User: What surface of the target does this nanobody cover? The target is a ferredoxin from Oxalobacteraceae.

Target sequence: MQATQLRDRFNQVEQCIDNAAQMCEMSSDVPDRLRTCLTELEQESDHAIQAAEQGQAQEQIRQCVSKLEKIGDRAMQACSQSDYIDVQLQNAVRQARKAISSLKQQLH

Starting nanobody: QLQLVESGGGLVQAGGSMRLSCAASGTISSYAMGWHRQAPGKQRELVAKIRREITSYDDSVKGRFTISRDNTKNTVYLQMNSLKVEDTAVYYCAAQPGILSPPLYWGQGTQVTVSS

Structure prediction before any mutation:
Amino acid sequence: MQATQLRDRFNQVEQCIDNAAQMCEMSSDVPDRLRTCLTELEQESDHAIQAAEQGQAQEQIRQCVSKLEKIGDRAMQACSQSDYIDVQLQNAVRQARKAISSLKQQLH
Amino acid sequence: QLQLVESGGGLVQAGGSMRLSCAASGTISSYAMGWHRQAPGKQRELVAKIRREITSYDDSVKGRFTISRDNTKNTVYLQMNSLKVEDTAVYYCAAQPGILSPPLYWGQGTQVTVSS
């Protein structure tokens, strides 16, 4: 994968995570499990971007993205276990998970 | 240790405009940056926040205030238009690790006084 394409994919993931975090902040009824996952996604996406910008090995970058995927899965599970979460927040979480999956596929 | 220094406050007539600046001692591109204000006898409240392309505003300032950033200058701005006496406060710049995290760094504040 070219460095420009990788950077674009990370930017997309980060935008999706930021959108989900904003929807979470605006929502009045968010389960703690989901809020924690979104906070972790913000932190781990910053770590992954730093690793990529520092030119770390592809395997190190894949490990960072695998961690993002696991947190995204927990966020999706938290959404499915609650029936009162705002649909816009659920959609934002879904989009973030989809962006992470797309990034993972590009790191073959 | 990020240091934040606000400037641009002062006295302005109601209906006027003012632009606040917040100069950071280092890179701000990874932080969510915010403006808060504290009116006399009131608690400090969030006014506006920016992270990358995402901005948010308190309802009382929507349409009148605009937050922006220049990452090459490590500076955050608050453009305040159609000022009201109720906007009188000390305005503080803050930096936080992400949208959902609490602020880690604060500036010293700059006074904005809106006269009728």

Reply: It covers a helical face rich in acidic residues. With each chain numbered sequentially, the binder's CDR2 residues K49, R51 and R52 form salt bridges among target E14, D18, E25 and D46. In CDR3, I99 and L100 lie against target A21 and its neighbours. All structures and binding outcomes here are computed, with no measurement behind them.

User: Each step is compared with the parent sequence, the best design so far. What does R52Y+S56R do?

Reply: It is predicted to be deleterious. Binder R56 gains a salt bridge to target E25, but Y52 loses arginine's bridges to E14 and D18. The new charge pair apparently cannot make up for that, and the parent sequence stays.

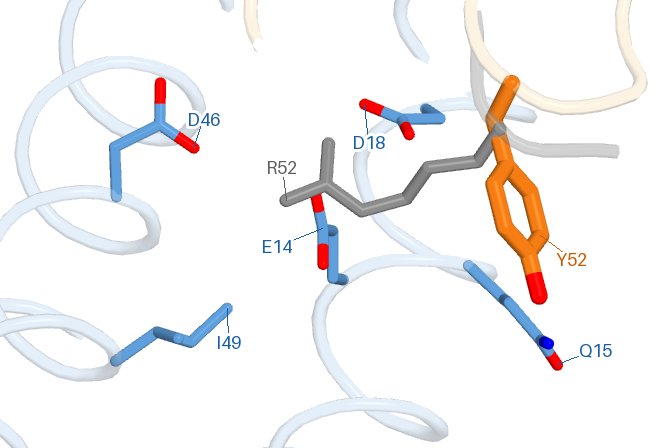
R52Y near target E14 and D18, with the old side chain gray, the new one orange and target residues blue. Dashes in these pictures mark polar contacts in a single prediction; the description keeps to bonds found in a majority of the models.

User: And P97V+G98R+I99V, in CDR3?

Reply: The predicted effect is strongly positive, and this becomes the parent sequence. Where glycine only grazes target E42, R98 lies along E42 and Q43 and forms a salt bridge with D46. V99 trades target D18 for Q22, while position 97 stays peripheral. Binder L46 also settles against target E25 and M26. A cation plausibly suits this acidic patch, though the three mutations share the credit.

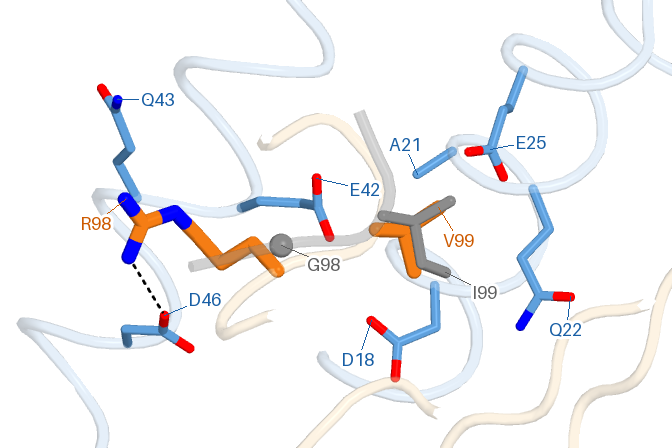
I99V and G98R with target A21, Q22, E42, Q43 and D46.

User: What about S30N+I54G?

Reply: It is predicted to diminish binding greatly. Binder position 30, in CDR1, makes no lasting contact either way. G54 keeps a backbone hydrogen bond to target Q22 but loses isoleucine's packing against D18, N19 and Q22, the likelier cause.

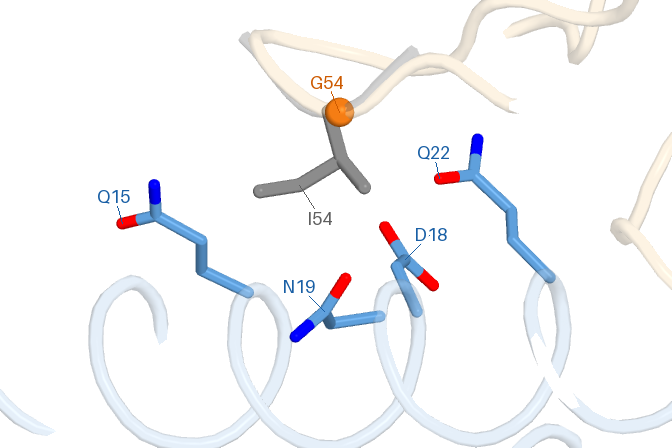
I54G beside target D18, N19 and Q22.

User: How does S30N+E53D+I54G fare?

Reply: The predicted effect is strongly negative. Binder positions 30 and 53 stay off the target, G54 only brushes target Q22, and binder S56 loses its backbone hydrogen bond to that glutamine. Shortening the acid at 53 brings no rescue.

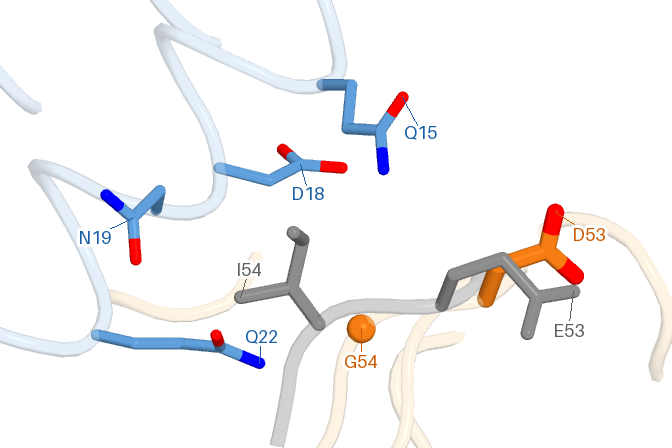
I54G and E53D near target Q15, D18, N19 and Q22.

User: What happens with Q96S+R98G+V99I?

Reply: This step is predicted to be highly deleterious. G98 gives up the salt bridge to target D46, I99 lacks valine's contact with Q22, and binder L46 leaves target E25 and M26. S96 loses only a faint touch on E25, so the two reversions seem more important.

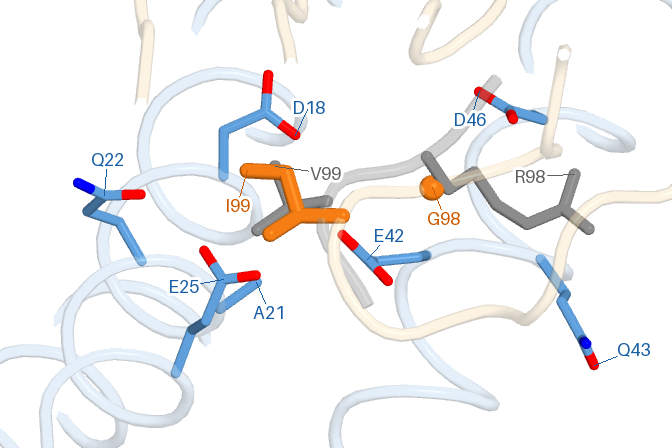
V99I and R98G with target Q22, E25, E42 and D46.

User: And R51T+R98S?

Reply: Binding is predicted to diminish sharply. In the parent sequence, R51 pairs with target E14, D18 and D46, and R98 with D46. The mutant cannot be placed reliably, so its contacts are unknown, but removing two cations from among these acids is a plausible cause.

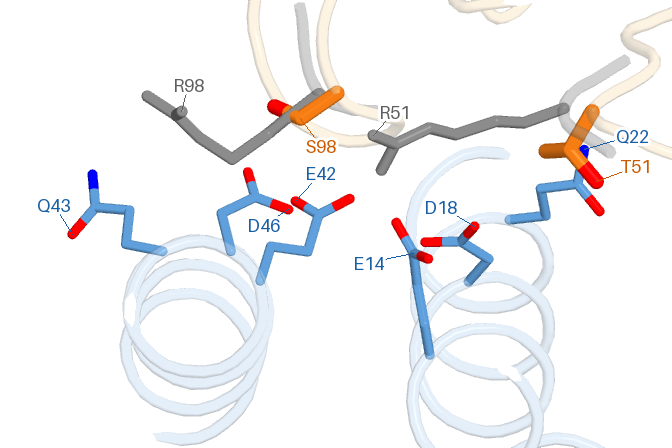
R51T and R98S with target E14, D18, E42 and D46.

User: What does I54G+L104G give?

Reply: A large negative effect is predicted. Binder position 104 has no stable contact before or after. Glycine again removes the packing at 54, and binder S56 loses its hydrogen bonds to target Q22. The recurrence points to I54G, although it never appears alone.

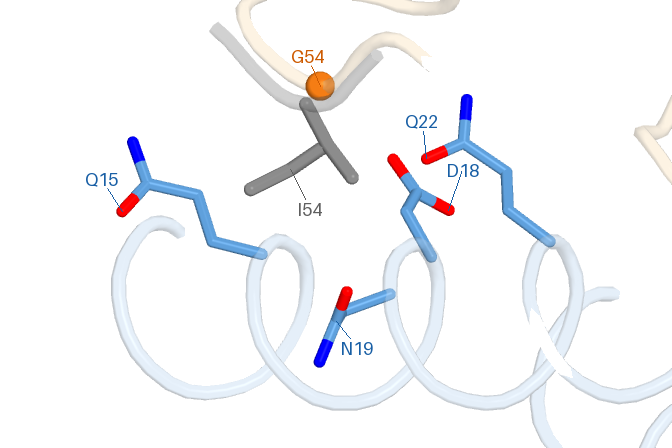
I54G with target Q15, D18, N19 and Q22.

User: How about S56Y+Q96L?

Reply: The pair is predicted to be strongly deleterious. Binder S56 hydrogen-bonds to target Q22 and rests against M26, whereas Q96 hardly reaches E25. Tyrosine may be too bulky for serine's place, but there is no trustworthy model of the complex to confirm it.

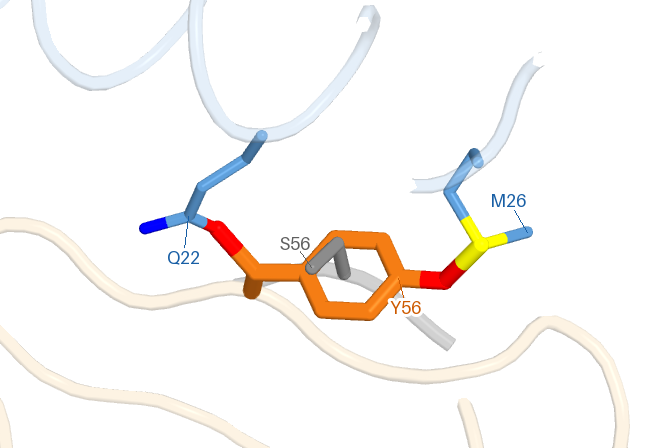
S56Y beside target Q22 and M26.

User: And Y57F+D58F?

Reply: The predicted effect is negative. Both binder positions skim target M26 before and after, so the contacts do not explain it.

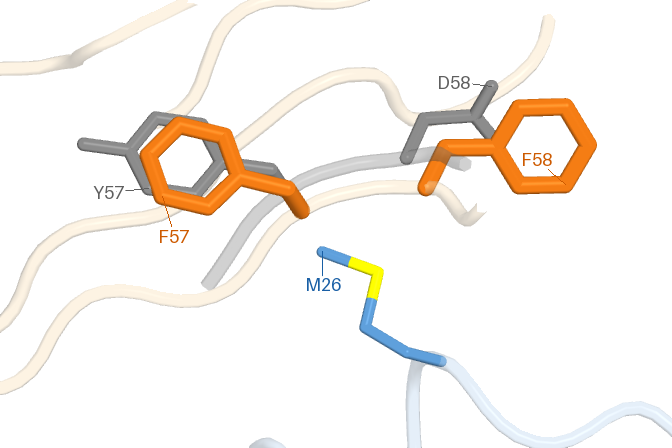
Y57F and D58F near target M26.

User: What comes of R52N+I54Y+P102G?

Reply: It is predicted to diminish binding substantially. The step removes binder R52's salt bridge to target E14 and puts a large ring where I54 fits against D18, N19 and Q22. P102 has no regular contact to lose. The mutant's placement is uncertain, and so is the cause.

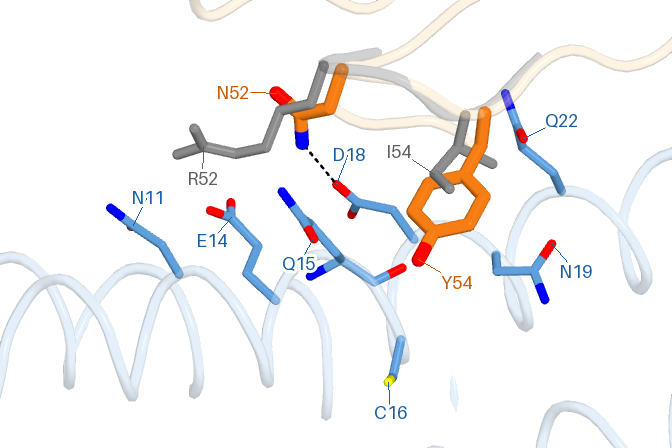
I54Y and R52N with target E14, D18, N19 and Q22.

User: What about Q96R+V99N?

Reply: The predicted effect is strongly negative. Binder R96 gains a salt bridge to target E25, and N99 an extra hydrogen bond to E42. However, packing is lost between position 99 and target E25, binder S56 and target M26, and binder R98 and target D46. Burying a polar amide beside target A21 may cost more than the new bonds return.

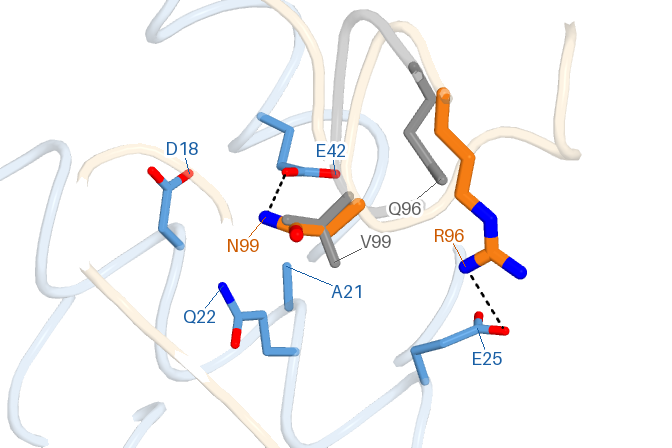
V99N and Q96R with target A21, Q22, E25 and E42.

User: And R52N+T55S+R98K?

Reply: This is predicted to be highly deleterious, with no dependable binding arrangement. In the parent sequence, R52 and R98 pair with target E14 and D46 respectively, while T55 grazes Q22. Asparagine drops a charge and lysine lacks arginine's broad guanidinium group, so either could contribute.

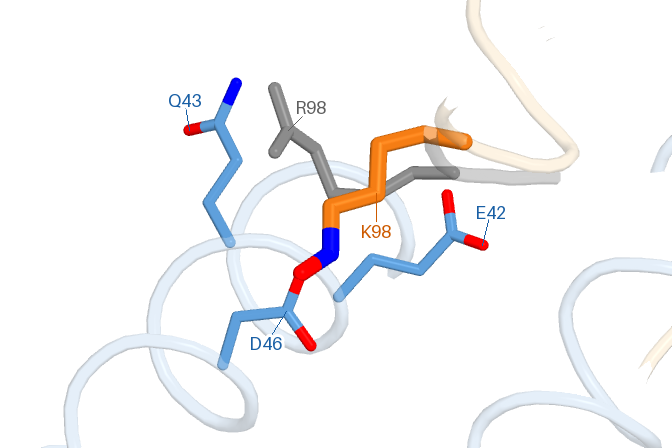
R98K beside target E42, Q43 and D46.

User: What does I54N+Q96S do?

Reply: It is predicted to boost binding, and both mutations join the parent sequence. N54 gives up packing on target D18 and Q22, but keeps the N19 contact and the backbone bond to Q22, and adds a hydrogen bond to the backbone of Q15. Binder K49 gains a backbone hydrogen bond to Q22 as S56 loses one. S96 sits clear of the target, so an amide suited to these polar surroundings is the likelier, though unproven, explanation.

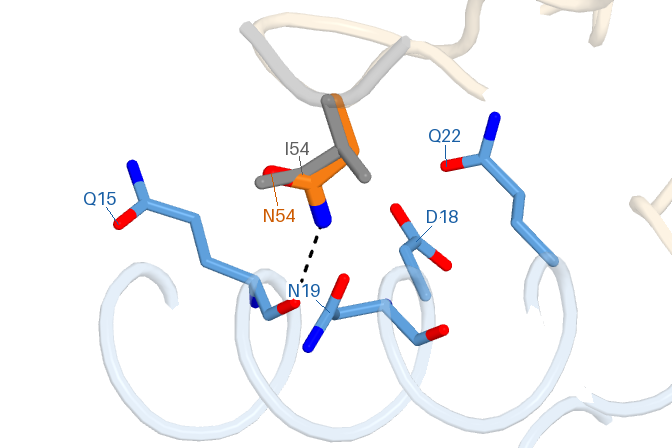
I54N with target Q15, D18, N19 and Q22.

User: How does K49Y+R51K+R98W fare?

Reply: The predicted effect is strongly negative. The binder shifts on the target, and Y49 meets D18 instead of forming a salt bridge with E25. K51 bridges to target E14 in place of D18, and W98 offers D46 only a hydrogen bond. Losing two positive charges probably weakens the match to this surface.

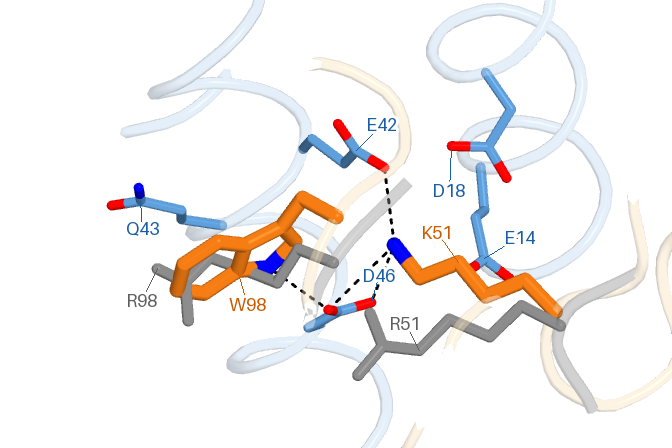
R51K and R98W near target E14, D18, E42 and D46, with the old binder laid onto the new pose.

User: And R98G+V99I?

Reply: It is predicted to diminish binding greatly. The salt bridge to target D46 disappears, I99 touches D18 instead of Q22, and binder L46 again leaves target E25 and M26. V97 is still present, which suggests that the earlier CDR3 gain depends on R98, V99 or both.

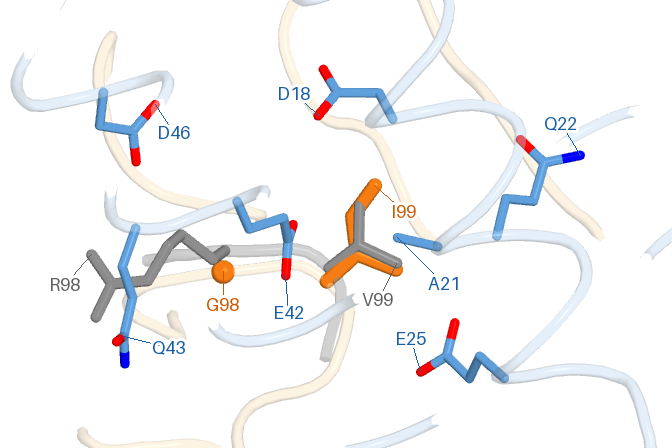
V99I and R98G with target D18, Q22, E42 and D46.

User: What about E53I+S56Y+D58M?

Reply: The combination is predicted to be strongly deleterious. Binder I53 gains packing against target Q15, and position 58 remains marginal. Y56 reaches target N19 and M23 but loses serine's hydrogen bond to Q22 and its contact with M26. Binder K49 and N54 lose contacts too, so the ring may be crowding its neighbours.

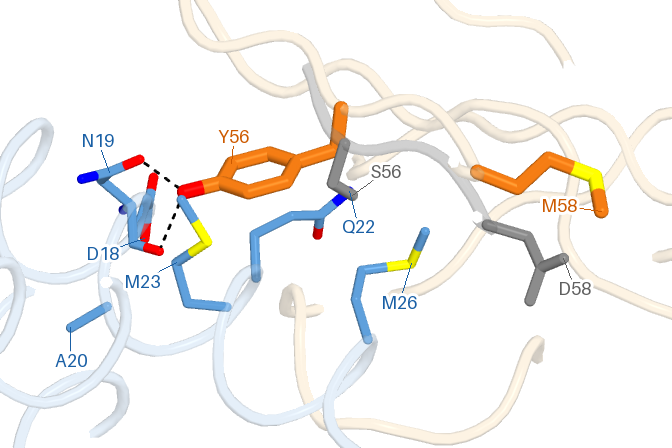
S56Y and D58M with target N19, Q22, M23 and M26.

User: Which design is best overall, and what does this target want from a binder?

Reply: The best carries I54N+Q96S+P97V+G98R+I99V. It is predicted to bind far better than the start, and its interface is modelled with confidence.

Final nanobody: QLQLVESGGGLVQAGGSMRLSCAASGTISSYAMGWHRQAPGKQRELVAKIRRENTSYDDSVKGRFTISRDNTKNTVYLQMNSLKVEDTAVYYCAASVRVLSPPLYWGQGTQVTVSS

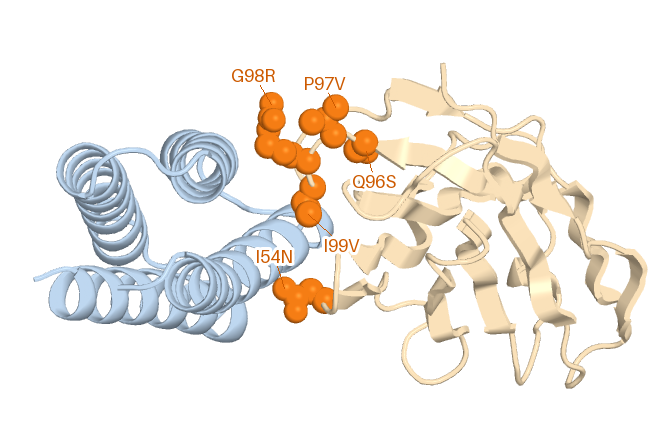
The whole final complex, with the target pale blue, the binder pale orange and side chains that differ from the start as orange spheres.

The predictions favor positive charges facing the target's acids: binder K49 at E25, R51 among D18, E42 and D46, R52 at E14 and D18, and R98 at D46. They favor nonpolar V99 and L100 around target A21, both with backbone hydrogen bonds to E42, and framework L46 against target E25 and M26. Near target Q15, N19 and Q22, they favor compact polar side chains, asparagine at binder 54 and serine at 56.

Designs that replace those cations, or carry glycine at 54, tyrosine at 54 or 56, or asparagine at 99, are all predicted to bind less well, though each such mutation comes alongside others. An added salt bridge or hydrogen bond is no assurance of a predicted gain when established contacts are lost with it.